The target was the addiction module toxin RelE from Coriobacteriaceae.

Target sequence: MAYKLEILESARRDEEDIVRYLARDAGSPAAALKFMDELDARAHSIQLSPFSRPLCLDASLAEAGYRSFAIMSYVVLYLVKEDTVYIARIFHQRQDYAGYVYVDESN

Starting nanobody sequence: QLQLVESGGGLVQAGGSLRLSCTASGSTFRMGWFRQGPGKEREFVASIRWSGIITYYVDSVKGRFTISRDNAKNTLYLQMNSLKSEDTAVYYCAAVTLSNDGAYSHWGKGTRVTVSS

All structures and binding outcomes described here were computed rather than measured.

The first trial put serine in place of the nanobody's Leu98 (numbered sequentially along the chain), which lay against target Val19, Arg20 and Arg24 and hydrogen-bonded to Arg20 through its backbone. Relative to the starting design, the swap sharply lowered predicted affinity. No reliable pose emerged, but serine was probably too small and polar to cover this helical surface.

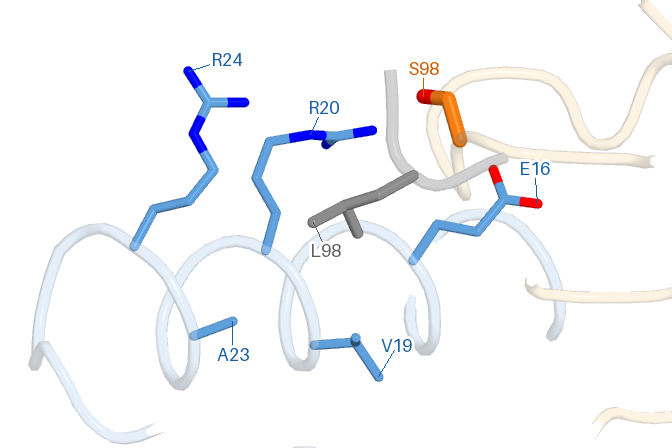
Serine in place of Leu98, overlaid on the earlier pose near target Val19, Arg20 and Arg24, with the old side chain gray, the new orange and target residues blue. Throughout, dashed lines are the polar contacts of just the one model drawn; the text follows the consensus of the predictions, so the two can differ.

The second trial combined serine in place of Phe29 with isoleucine in place of Arg49. Phe29 had touched target Glu15, Glu16, Val19 and Met36, while Arg49 met Ile7 and formed salt bridges with Glu15 and Asp40. Predicted binding deteriorated greatly. Losing the ring, the charge or both could have been responsible.

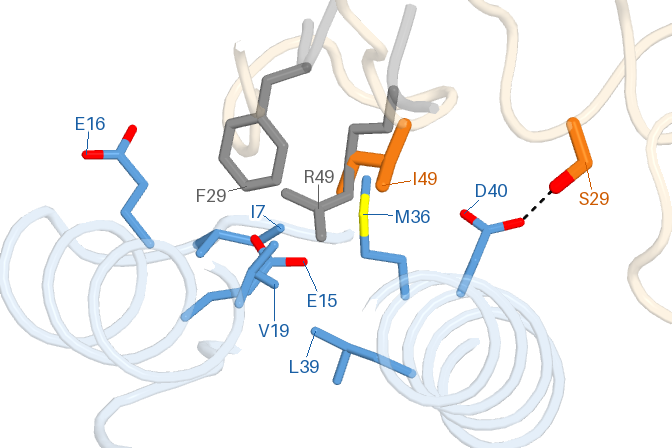
Serine in place of Phe29 and isoleucine in place of Arg49, near target Glu15, Met36 and Asp40.

Next came leucine in place of Ile54, which rested on target Leu5 and Asp40. The swap yielded a far looser predicted binder. No dependable contacts were available to explain so large an effect, although isoleucine's branching near the backbone may have mattered.

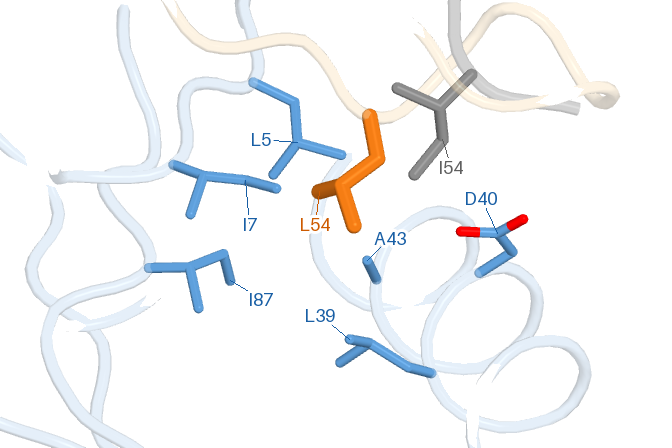
Leucine in place of Ile54, near target Leu5 and Asp40.

Tyrosine in place of Phe29 added a hydroxyl to the ring lying against target Glu15, Glu16, Val19 and Met36. In this variant, the modelled interaction was weakened. The pose was uncertain, but a partly buried hydroxyl may have lacked a hydrogen-bond partner.

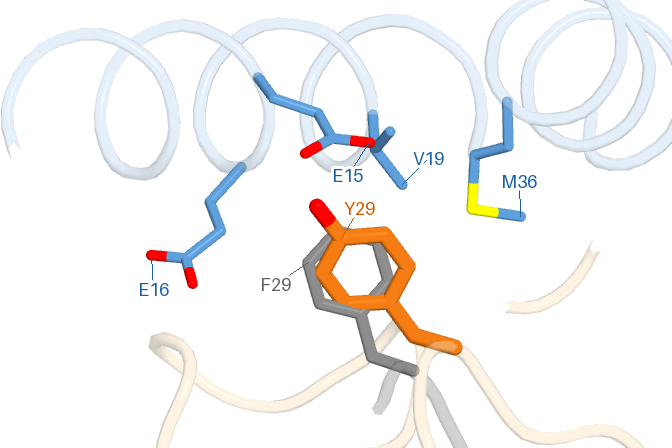
Tyrosine in place of Phe29, near target Val19 and Met36.

The fifth trial paired methionine in place of Phe29 with aspartate in place of Leu98, altering two residues that flanked target Val19. Against the starting design, the pair greatly lowered predicted affinity. Poorer nonpolar packing was a plausible cause, though neither swap was tested alone.

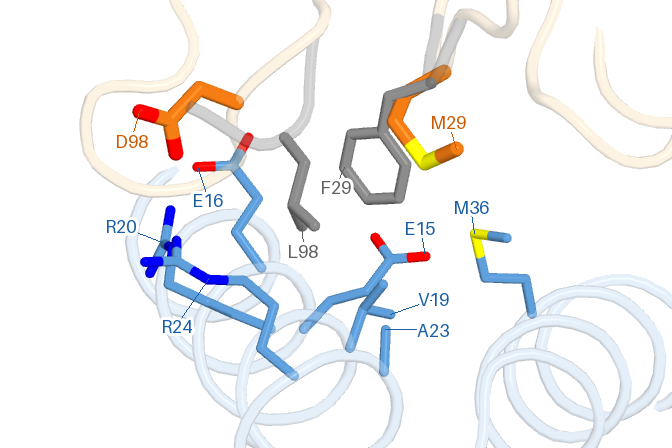
Methionine in place of Phe29 and aspartate in place of Leu98, overlaid on the earlier pose near target Val19, Arg20 and Met36.

Methionine was then tried in place of Trp50, which covered target Leu33 and Met36 and hydrogen-bonded to Asp37. Computed binding deteriorated markedly, leaving no credible pose. A slender, flexible chain presumably could not replace the broad indole against this helix.

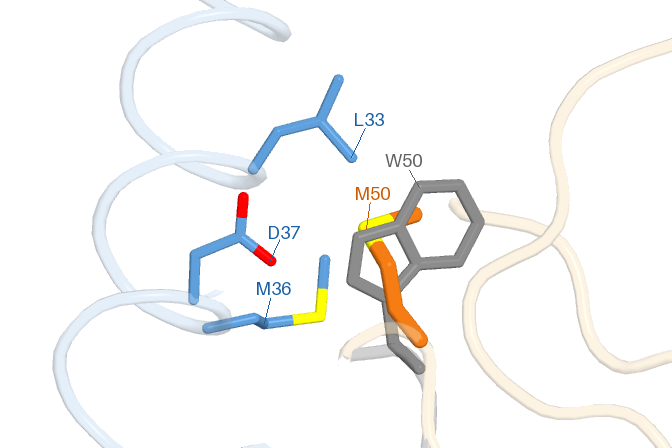
Methionine in place of Trp50, near target Leu33, Met36 and Asp37.

The seventh trial put glycine in place of Ser99, which had no lasting target contact, and tyrosine in place of Asp101, which grazed target Glu16 and Arg20. Together they yielded a far tighter predicted binder, which became the best design so far. Both new residues hydrogen-bonded through their backbones to target Glu16, and Tyr101 also lay against Arg13 and Glu16 and hydrogen-bonded to Asp17. The binder's Leu98 lost its backbone bond to Arg20. Glycine may have let the loop settle, while tyrosine added surface and removed a negative charge near target acids, but their contributions could not be separated.

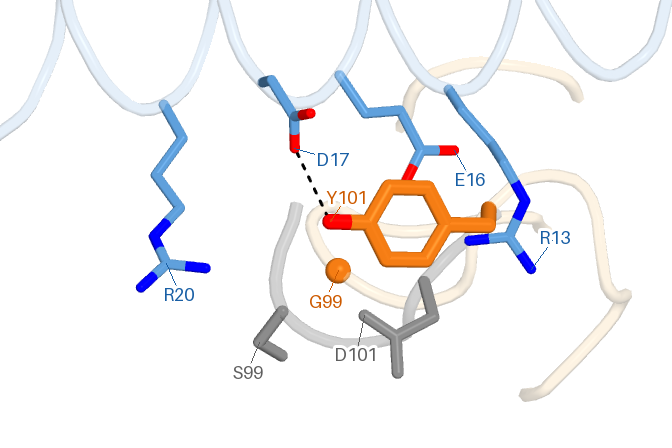
Glycine in place of Ser99 and tyrosine in place of Asp101, near target Arg13, Glu16 and Asp17.

On this background, lysine was tried in place of Ala103, which made no persistent target contact. The predicted interaction was preserved at about the same strength, and the swap was not kept. Lysine likewise found no partner, probably because the position lay outside the interface.

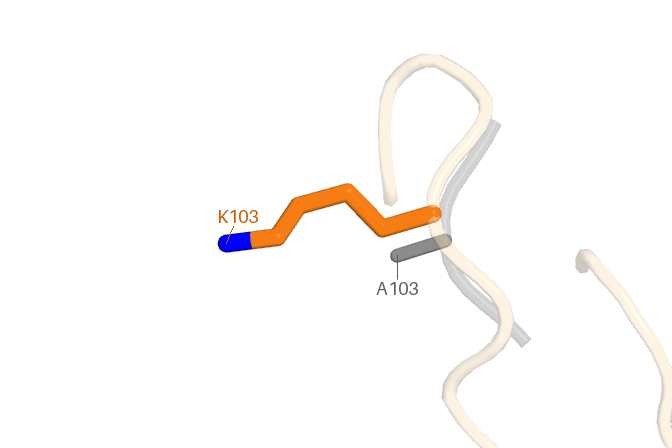
Lysine in place of Ala103, with no target residue near enough to draw.

The ninth trial put aspartate in place of Ile53, which leaned on target Ala41 and His44. Compared with the best design so far, it steeply lowered predicted affinity. The binder could not be placed reliably; burying a charge where a nonpolar group had fitted was probably costly.

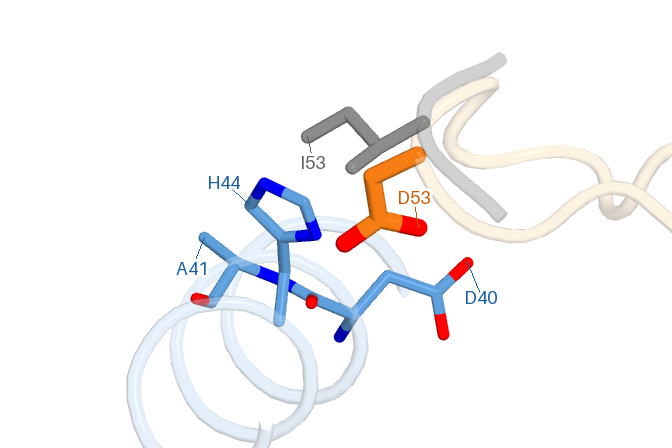
Aspartate in place of Ile53, overlaid on the earlier pose near target Ala41 and His44.

Phenylalanine was next put in place of both Arg30, which sat near the similarly charged target Arg12, and Tyr56, which hydrogen-bonded to the backbone of target Leu5. Predicted binding deteriorated severely, without a clear pose. Losing the hydroxyl's bond to the target strand was one possible cause, but the ring at position 30 could also have contributed.

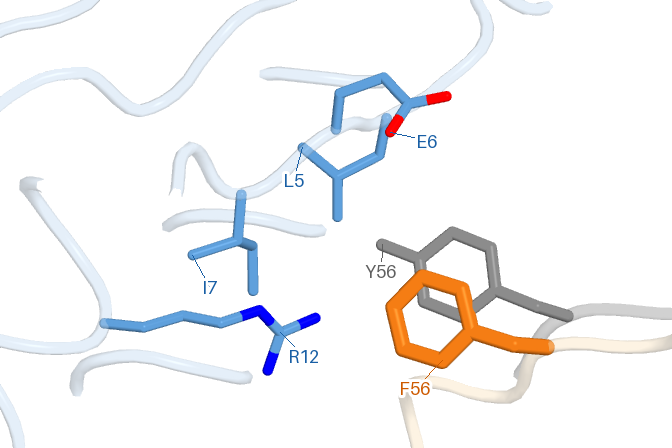
Phenylalanine in place of Tyr56, near target Leu5, Glu6 and Ile7.

The eleventh trial put histidine in place of Tyr101, which engaged target Arg13, Glu16 and Asp17. This yielded a looser predicted binder. Histidine only brushed Arg13 and Glu16 and made neither hydrogen bond, suggesting that tyrosine's reach and hydroxyl mattered in their own right.

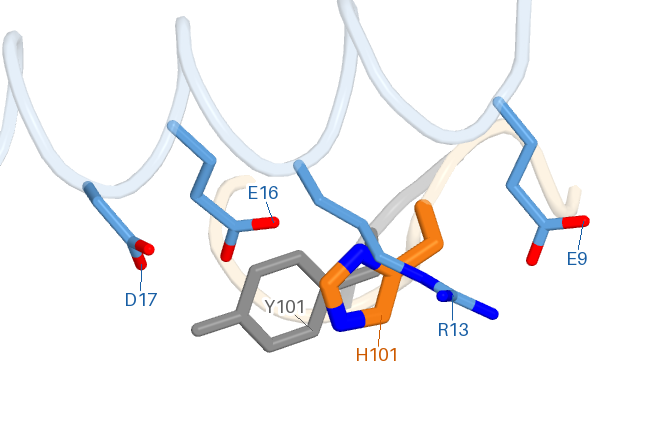
Histidine in place of Tyr101, near target Arg13, Glu16 and Asp17.

Serine in place of Arg49 was then combined with tyrosine in place of Asn100. Arg49 had bridged target Glu15 and Asp40, and the backbone of Asn100 had bonded to Glu16. In this variant, the computed interaction was greatly weakened. No trustworthy pose remained, and the missing salt bridges were a likely cause, although Arg49 was never changed alone.

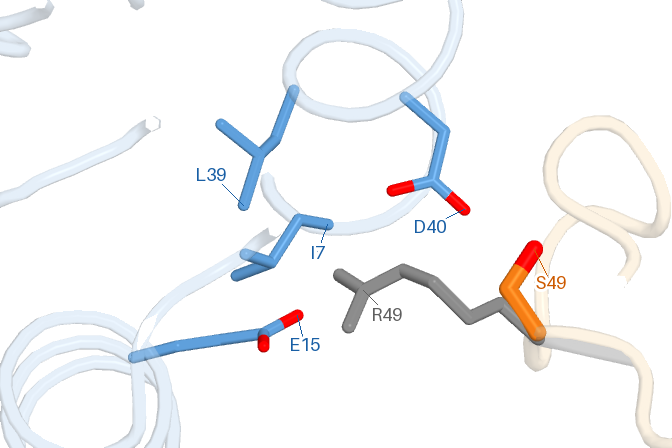
Serine in place of Arg49, overlaid on the earlier pose near target Glu15 and Asp40.

The thirteenth trial put phenylalanine in place of Leu98, then resting on target Arg20, and aspartate in place of Tyr101, the partner of Arg13, Glu16 and Asp17. Against the best design so far, the pair sharply lowered predicted affinity. Contacts were unresolved, but aspartate probably sacrificed ring packing and returned a negative charge to acidic neighbours. Phenylalanine's share was unknown.

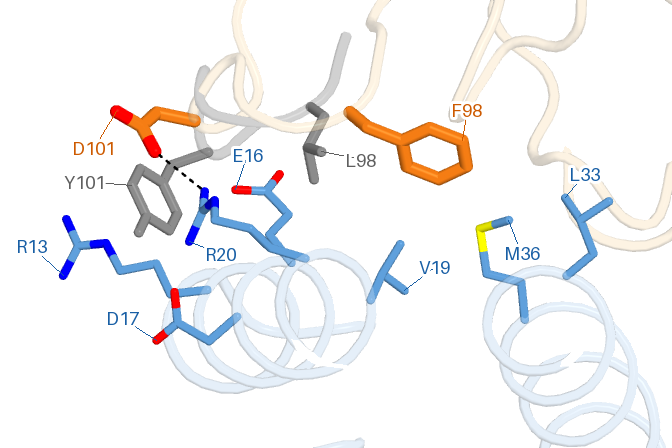
Phenylalanine in place of Leu98 and aspartate in place of Tyr101, near target Glu16, Asp17 and Arg20.

Glutamate was then tried in place of Arg30, the neighbour of target Arg12. Predicted binding improved, and this became the best design so far. Glu30 formed a salt bridge with Arg12, apparently turning repulsion into attraction. That seemingly outweighed two other changes: the binder's Arg49 now lay near Arg12, and its Leu98 no longer rested on Arg20.

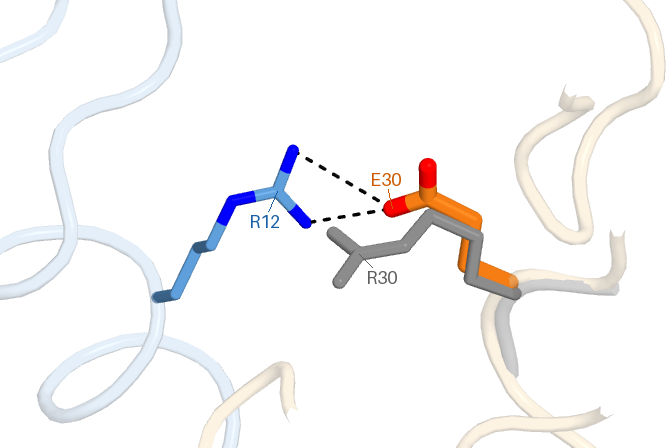
Glutamate in place of Arg30, near target Arg12.

The fifteenth trial put serine in place of Trp50, which covered target Leu33, Met36 and Asp37, and histidine in place of Ser51, which hydrogen-bonded to Asp40. The pair yielded a far looser predicted binder. Ser50 merely skimmed Asp40, while His51 pressed against Asp37, Asp40 and Ala41. The nanobody shifted, gaining contacts with target Ala23, Pro29 and Leu33 through other residues but separating its Phe29 from Val19, Ile53 from Ala41 and Tyr56 from Leu5. Removing one large side chain and enlarging its neighbour probably disturbed the fit.

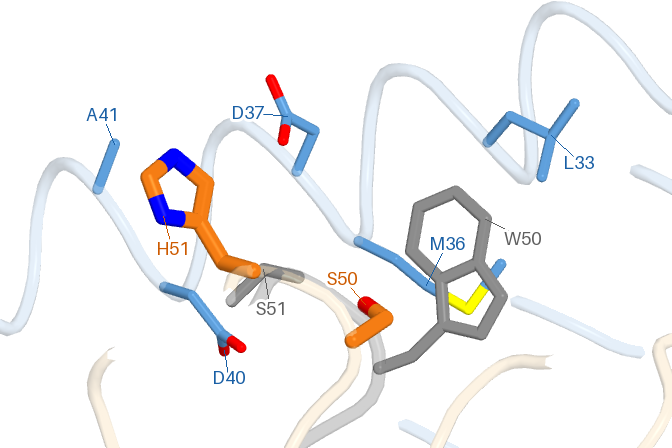
Serine in place of Trp50 and histidine in place of Ser51, near target Leu33, Asp37 and Asp40.

Histidine in place of Ile54 was paired with lysine in place of Leu98. Ile54 had touched target Leu5 and Asp40, and Leu98 now touched Glu16. In this variant, the modelled interaction was much weakened. Without a convincing pose, the cost of replacing two nonpolar side chains with polar ones remained only a possible explanation.

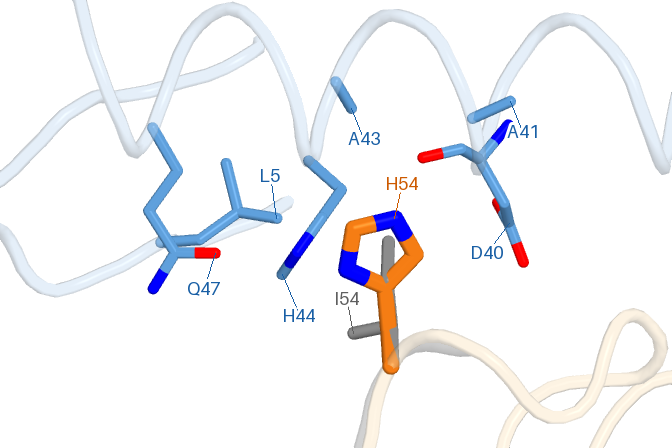
Histidine in place of Ile54, overlaid on the earlier pose near target Leu5 and Asp40.

The best design overall carried glutamate in place of Arg30, glycine in place of Ser99 and tyrosine in place of Asp101. It was predicted to bind far better than the start, with moderate confidence in its modelled interface.

Final sequence: QLQLVESGGGLVQAGGSLRLSCTASGSTFEMGWFRQGPGKEREFVASIRWSGIITYYVDSVKGRFTISRDNAKNTLYLQMNSLKSEDTAVYYCAAVTLGNYGAYSHWGKGTRVTVSS

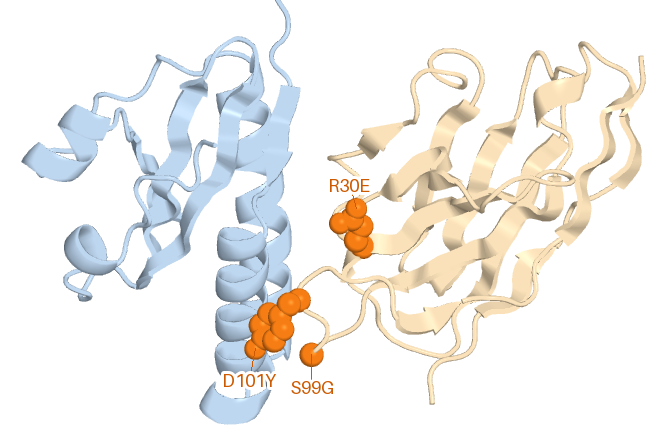
The final complex, with the target pale blue, the binder pale orange and side chains differing from the start as orange spheres.

Against this target, the predictions favored closely fitted nonpolar side chains: binder Phe29 on target Val19 and Met36, Trp50 on Leu33 and Met36, Ile53 on Ala41 and His44, and Ile54 on Leu5, with leucine retained at 98. They also favored complementary charges, with binder Glu30 facing Arg12 and, on less direct evidence, Arg49 bridging Glu15 and Asp40. In the preferred model, the backbone of binder residues 99 to 101 hydrogen-bonded to target Glu16, Tyr101 reached Arg13 and Asp17, Ser51 bonded to Asp40, and Tyr56 to the Leu5 backbone. The predictions disfavored like charges across the interface, smaller or more polar residues at the packing positions, and even conservative swaps at Phe29 and Ile54.